# Design review: a nanobody against a tetratricopeptide repeat protein

The target was a tetratricopeptide repeat protein from a Planctomycetota bacterium.

Target sequence: MPTIDEIQDLLRKEPGDVFLNYSLAMVQKKEGLDDEALASFDRCIELEPDYIAAWFHKGMFLAALGETEKAKAVLEAGIERARGCGDEHALGEMSEFLATLHA

Starting nanobody, numbered sequentially along the chain: QVQLAETGGGLVQPGGARTLSCAASESILKIDIMGWYRQAPGKPRELVAEIIRNGYITYGDSLKGRFTISRDNAANTVNLQMNNLAPEDTALYYCNAYAVRSTGEEEYWGQGTQVTVSS

In silico complex, binder last:
Amino acid sequence: MPTIDEIQDLLRKEPGDVFLNYSLAMVQKKEGLDDEALASFDRCIELEPDYIAAWFHKGMFLAALGETEKAKAVLEAGIERARGCGDEHALGEMSEFLATLHA
Amino acid sequence: QVQLAETGGGLVQPGGARTLSCAASESILKIDIMGWYRQAPGKPRELVAEIIRNGYITYGDSLKGRFTISRDNAANTVNLQMNNLAPEDTALYYCNAYAVRSTGEEEYWGQGTQVTVSS
């Protein structure tokens, strides 16, 4: 897995690559750069609204940060995207996680 | 599950060349990073080269110019061409694949192929 610096160097060359923005978000989250990680997830969603991994991981991250209402909203939107592209597995996984936030 | 199979290892003389090939059981168009790592005895595993699905290539330090990674979409393989080999290049070479799935990330390793450069 590349470092943040390596991902950023690659993004200078192709800033609209959804995988690179997702990878950046995941490394930023791991390193505790919370606001930066959320912004990077948002760039993924902007670039490719059907990139389900970005919706799911943003939602889980928001929940871990205690932002429960924002997490619910993101997961509900991600579930709608998963339903629209027929990803029944992702739909199920996100629905199960969302249910834990209502309890 | 992605299975990775390396081929092309063996004995080579100093200054020689060798091409390693990694075949994937799934379309490499669905894999976000494919690459080669190596590990010499008593040393940590290190990146040799990797290629992202969009075509960007990263090489390990000091390997650029001698080693070239390429992708063969028709054969569904990722290949490592190694030139001007030296005894320090002796290692077990591993194919690696990384893919973002809708619910999480997956990483796969091949079993490795030995490259031995005679001294």
């Amino acid at each position: 897995m590349p470092t943040i610096d390596e991902i950023q160097d690659l993004l200078r060359k192709e800033p609209g690559d959804v995988f690179l923005n997702y990878s950046l978000a995941m490394v930023q989250k791991k390193e505790g750069l919370d606001d930066e990680a959320l912004a990077s997830f948002d760039r993924c969603i902007e670039l490719e609204p059907d990139y389900i991994a970005a919706w799911f991981h943003k939602g889980m991250f928001l929940a871990a940060l205690g932002e429960t209402e924002k997490a619910k909203a993101v997961l509900e939107a991600g579930i709608e995207r998963a339903r629209g592209c027929g990803d029944e597995h992702a739909l199920g996984e996100m629905s199960e996680f969302l249910a834990t936030l209502h309890a | 599950q992605v299975q990775l199979a390396e081929t092309g290892g063996g004995l080579v003389q100093p200054g020689g060349a060798r091409t390693l090939s990694c075949a994937a059981s799934e379309s490499i168009l669905k894999i976000d990073i494919m690459g080669w790592y190596r590990q010499a005895p008593g040393k940590p595993r290190e990146l040799v080269a990797e290629i992202i699905r969009n075509g960007y290539i990263t090489y390990g330090d000091s390997l650029k110019g001698r080693f070239t990674i390429s992708r063969d979409n028709a054969a569904n393989t990722v290949n490592l061409q190694m030139n001007n080999l030296a005894p320090e290049d002796t290692a077990l070479y591993y194919c690696n694949a990384y893919a973002v799935r809708s619910t999480g990330e997956e990483e796969y390793w091949g079993q490795g192929t030995q490259v031995t450069v005679s001294s």

None of these binders was made or assayed, and all structures and binding effects are computed predictions.

## Tyr56→Thr and Val100→Ala

Binding was modelled for Tyr56→Thr with Val100→Ala, which hurt it severely relative to the starting design, the initial reference. In CDR2, Tyr56 had rested against target Leu10, Lys13 and Glu14, while Val100 in CDR3 had sat among target Phe19, Tyr22 and Tyr51. The mutant could not be placed reliably on the target. Both smaller side chains probably buried less surface, though neither was tested alone.

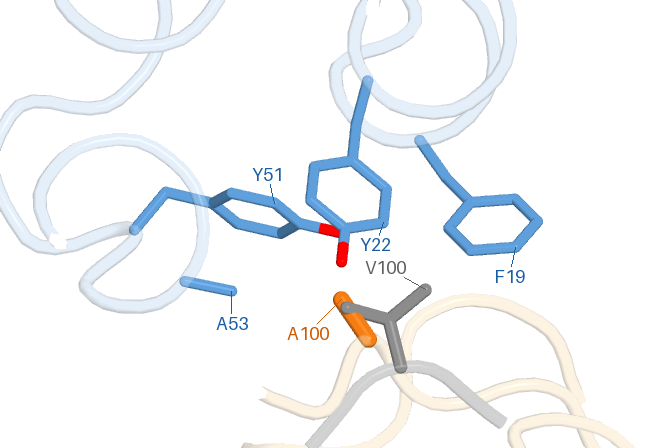
Val100→Ala, with the old side chain in gray, the new one in orange, and target Phe19, Tyr22, Tyr51 and Ala53 in blue. Throughout, dashed lines are the polar contacts of just the one model drawn; the description keeps to bonds found in a majority of the models.

## Tyr98→Asp

Introducing Tyr98→Asp gave much looser predicted binding. This CDR3 tyrosine had lain against target Met1 and Phe19, and no dependable binding mode emerged without it. A short, charged side chain was probably a poor substitute for a ring beside these nonpolar residues.

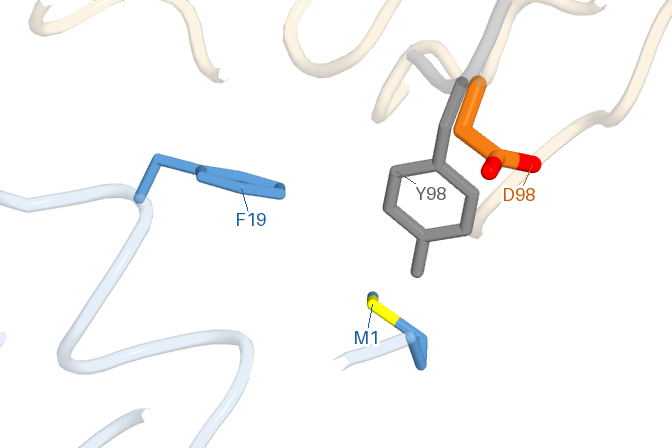
Tyr98→Asp beside target Met1 and Phe19.

## Asp32→Lys and Val100→Ile

The predicted affinity conferred by Asp32→Lys with Val100→Ile trailed far behind that of the reference. Asp32 in CDR1 and Val100 had both contacted target Phe19, and the mutant's position on the target was uncertain. Either the long, oppositely charged lysine or the extra carbon of isoleucine may have disturbed the fit around that ring.

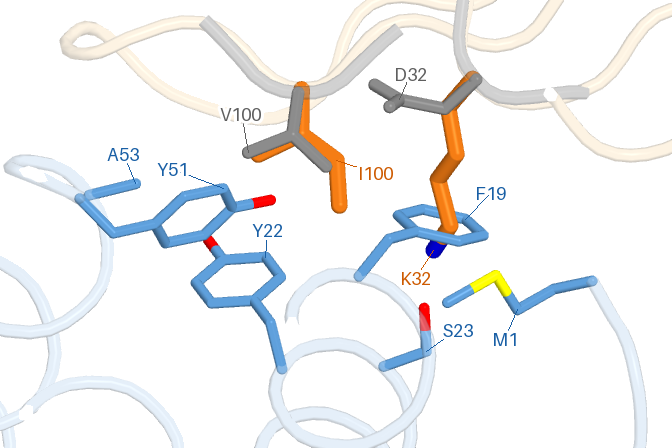
Val100→Ile and Asp32→Lys laid onto the reference pose, near target Phe19, Tyr22 and Tyr51.

## Asn54→Asp

As a result of Asn54→Asp, computed affinity decreased sharply. Asn54 in CDR2 had formed a hydrogen bond with target Asp17, whereas the mutant yielded no trustworthy complex. Aspartate has nearly the same shape but replaces a hydrogen-bond donor with a negative charge, so repulsion from Asp17 was a likely cause.

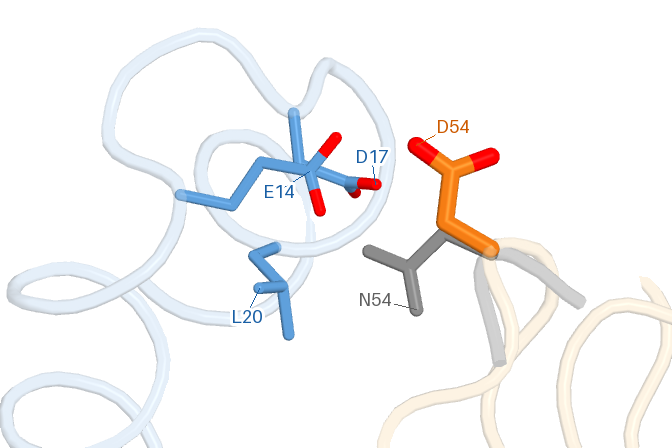
Asn54→Asp laid onto the reference pose, near target Glu14, Asp17 and Leu20.

## Arg101→Lys

With the reference as the baseline, Arg101→Lys kept predicted affinity about level. Both side chains at this CDR3 position only grazed target Ala53, and the positive charge was preserved, so little changed at the interface. Arg101 was retained.

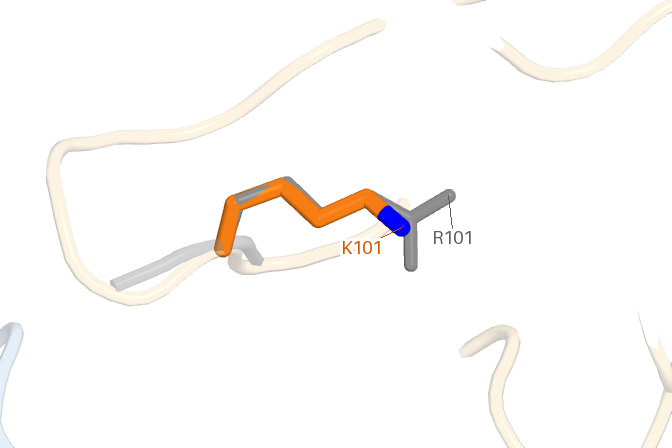
Arg101→Lys, with no target residue close enough to be drawn.

## Asn54→Lys and Val100→Leu

Binding was computed for Asn54→Lys with Val100→Leu, which weakened it. Lys54 replaced the hydrogen bond to target Asp17 with a salt bridge, and binder Thr58 gained contact with target Glu6. However, Leu100 kept target Phe19 and Tyr22 while losing Tyr51. Binder Tyr98 also left Phe19, and binder Glu105 lost its hydrogen bond and packing with Tyr22. The losses around the aromatic patch apparently outweighed the gains, and the starting design remained the reference.

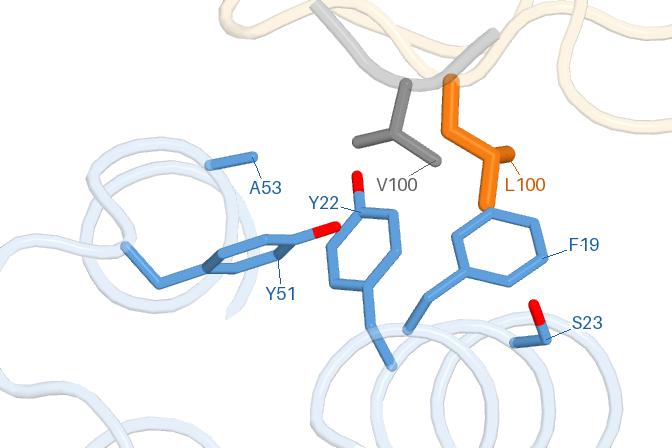
Val100→Leu among target Phe19, Tyr22, Ser23, Tyr51 and Ala53.

## Ile52→Leu

Introducing Ile52→Leu gave tighter predicted binding, and this mutant became the reference. Ile52 in CDR2 had pressed against target Phe19, whereas Leu52 only brushed target Leu10 and Leu20. These contacts did not explain the gain, although moving the side chain's branch point may have eased the local fit.

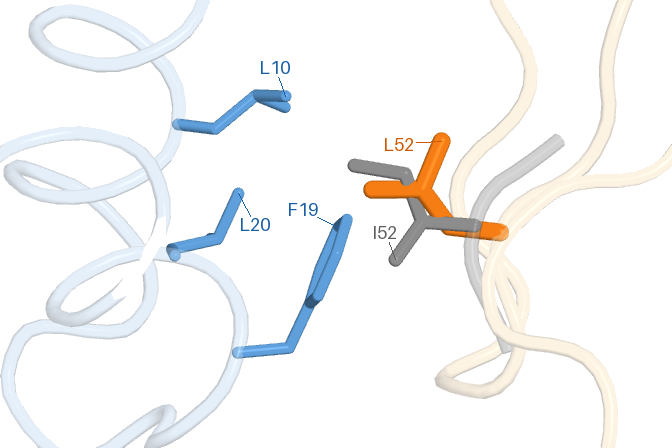
Ile52→Leu near target Leu10, Phe19 and Leu20.

## Asp32→Ser and Thr103→Pro

The modelled affinity conferred by Asp32→Ser with Thr103→Pro fell far short of the new reference's. Asp32 had touched target Phe19. Thr103 in CDR3 had lain against target Phe56, Ala90 and Glu93, with a backbone hydrogen bond to His57. No convincing placement was found for the mutant. Proline restricts the backbone and lacks an amide hydrogen, so it may have distorted the loop, but the serine could also have contributed.

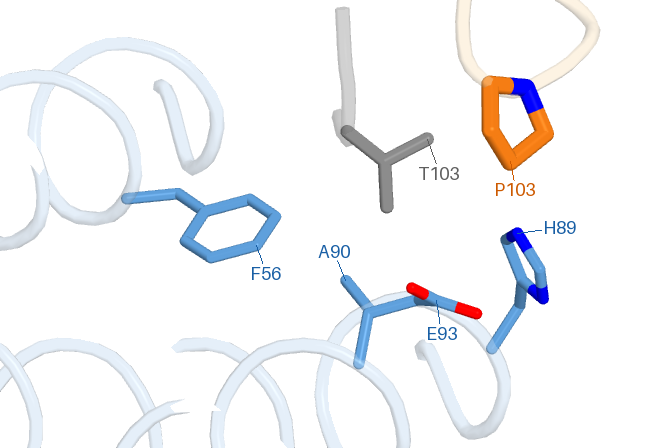
Thr103→Pro laid onto the reference pose, near target Phe56, His89, Ala90 and Glu93.

## Tyr98→Phe

As a result of Tyr98→Phe, predicted affinity dropped steeply. Only a hydroxyl was removed, yet the binding mode became uncertain. Tyr98 had contacted target Met1 and Phe19 without any evident hydrogen bond to the target, so its contacts did not account for so large a loss.

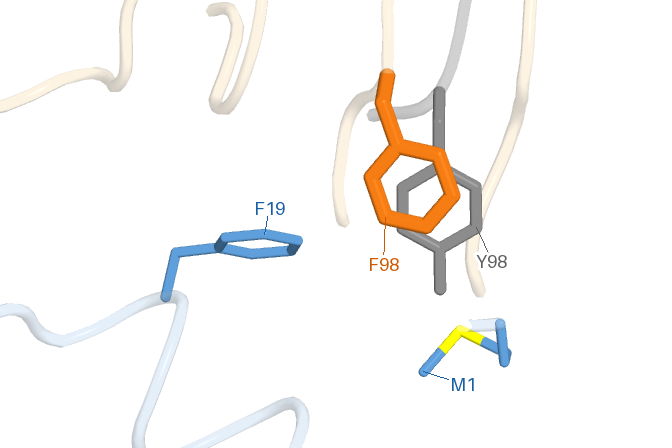
Tyr98→Phe beside target Met1 and Phe19.

## Asn54→Val and Ser102→Gly

Against the reference, Asn54→Val with Ser102→Gly raised predicted affinity, and both were carried forward alongside Leu52. Val54 traded the hydrogen bond to target Asp17 for packing against Glu14, Asp17 and Leu20. Gly102 in CDR3 gave up serine's contact with target Ile52 and hydrogen bond to Asp87, but kept the backbone-to-backbone hydrogen bond with target Ala53.

Elsewhere, binder Thr103 gained a hydrogen bond to target Glu93, while binder Tyr56 and Tyr98 lost touch with target Lys13 and Met1, respectively. Added nonpolar packing or a more pliable CDR3 could have explained the gain, but neither mutation was isolated.

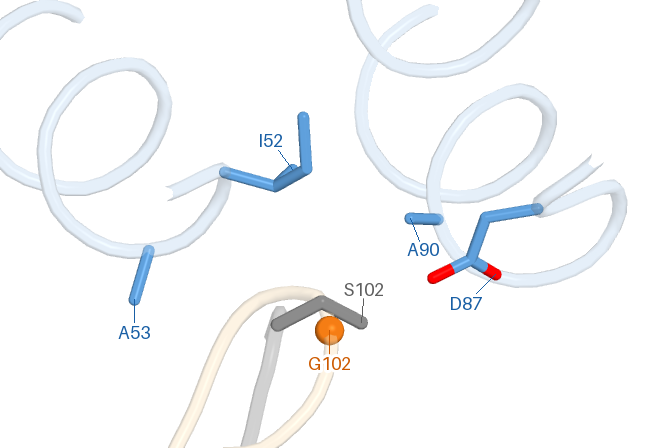
Ser102→Gly near target Ile52, Ala53, Asp87 and Ala90.

## Gly102→Ile

Binding was modelled for Gly102→Ile, which hurt it badly. Glycine had bonded through its backbone to target Ala53, and the mutant had no well-defined place on the target. A bulky, β-branched residue probably obstructed this close approach of the two backbones.

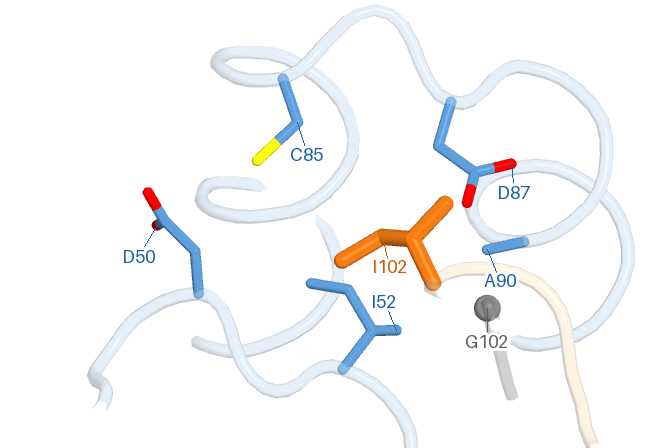
Gly102→Ile laid onto the reference pose, near target Asp50, Ile52, Asp87 and Ala90.

## Val100→Trp and Gly102→Glu

Introducing Val100→Trp with Gly102→Glu gave far looser predicted binding, in a different pose. Trp100 still met target Phe19 and Tyr22 but exchanged Tyr51 for Ser23 and Met26. Glu102 lay against target Phe56 and Glu93, and the backbone bond to Ala53 was gone. The new contacts probably reflected a binder displaced by side chains too large for the original arrangement.

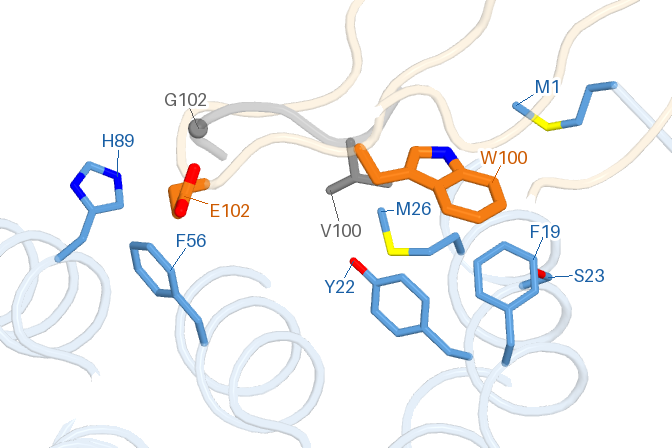
Val100→Trp and Gly102→Glu, with the old binder laid onto the new pose, near target Phe19, Tyr22, Met26 and Phe56.

## Val100→Phe and Gly102→Pro

The computed affinity conferred by Val100→Phe with Gly102→Pro trailed the reference's by a wide margin. The complex was too uncertain to assign contacts. Phenylalanine may have overfilled valine's place among target Phe19, Tyr22 and Tyr51, or proline may have disrupted the backbone pairing with target Ala53.

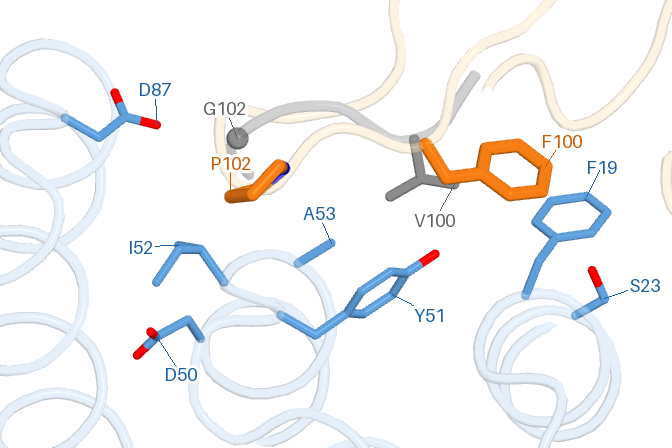
Val100→Phe and Gly102→Pro laid onto the reference pose, near target Phe19, Tyr51, Ile52 and Ala53.

## Tyr56→His and Thr58→Ser

After Tyr56→His with Thr58→Ser, predicted affinity roughly held, and the reference was unchanged. By this stage Tyr56 contacted target Pro2 and Leu10 and formed a hydrogen bond with Glu6. His56 kept only Leu10, suggesting that the other interactions added little. Neither residue at binder position 58 engaged the target consistently.

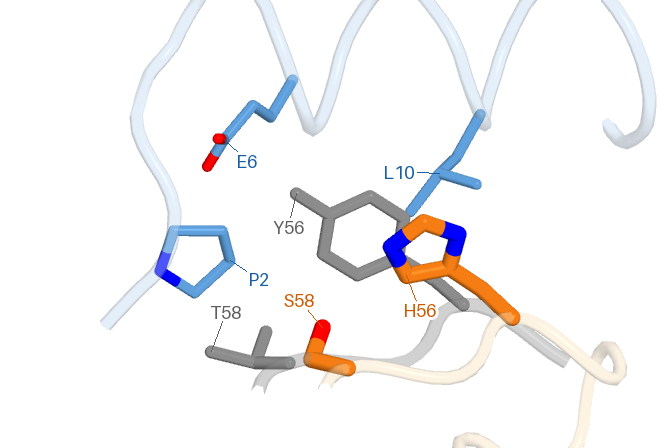
Tyr56→His and Thr58→Ser near target Pro2, Glu6 and Leu10.

## Asp32→Trp

Relative to the reference, Asp32→Trp greatly lowered predicted affinity. Aspartate had sat against target Phe19, and the mutant could not be positioned with any certainty. Although tryptophan can pair well with phenylalanine, several binder residues already surrounded that ring, probably leaving too little room.

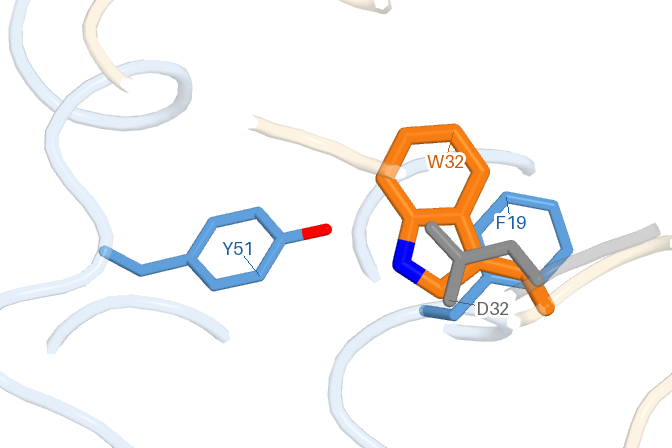
Asp32→Trp beside target Phe19 and Tyr51.

## Thr103→Met

Binding was computed for Thr103→Met, which weakened it, so threonine stayed. Met103 preserved the contacts with target Phe56, Ala90 and Glu93 and the backbone hydrogen bond to His57. It lacked threonine's hydroxyl, however, and the lost hydrogen bond to Glu93 plausibly explained the decline.

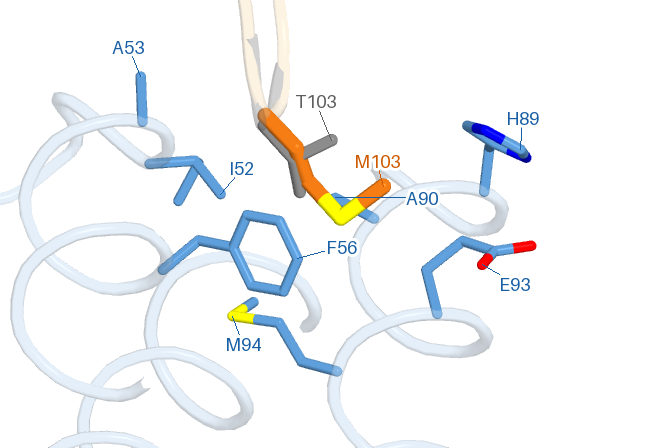
Thr103→Met near target Phe56, His89, Ala90, Glu93 and Met94.

## The final design and what the target wants

The best design carried Ile52→Leu, Asn54→Val and Ser102→Gly. It was predicted to bind far better than the start, with moderate confidence in its interface.

Final sequence: QVQLAETGGGLVQPGGARTLSCAASESILKIDIMGWYRQAPGKPRELVAEILRVGYITYGDSLKGRFTISRDNAANTVNLQMNNLAPEDTALYYCNAYAVRGTGEEEYWGQGTQVTVSS

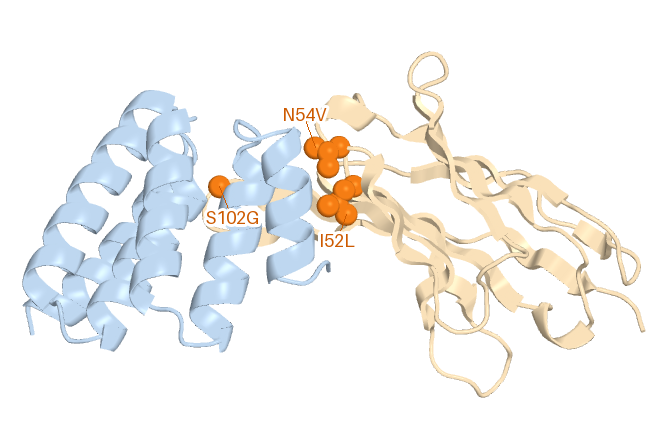
The final complex, with the target in pale blue, the binder in pale orange and the side chains that differ from the start as orange spheres.

The predictions favored a binder that surrounded target Phe19, here with Asp32, Ile33, Leu52, Tyr98 and Val100. They preferred leucine to isoleucine at position 52, and tyrosine even to phenylalanine at 98. Valine at 100 also reached target Tyr22 and Tyr51, with binder Glu105 hydrogen-bonding to Tyr22. Every mutant replacing Val100 fared worse, although each carried a second mutation.

Near target Asp17, the favored design had a compact, nonpolar valine at 54 and a salt bridge from binder Arg53. In CDR3, it had glycine at 102 against the backbone of target Ala53, and threonine at 103 offering a hydroxyl to target Glu93. Binder positions 56, 58 and 101 tolerated the conservative changes tried. The predictions argued against aspartate at 54 or 98, against bulk at 32 or 102 and, from paired mutations only, against proline at 102 or 103.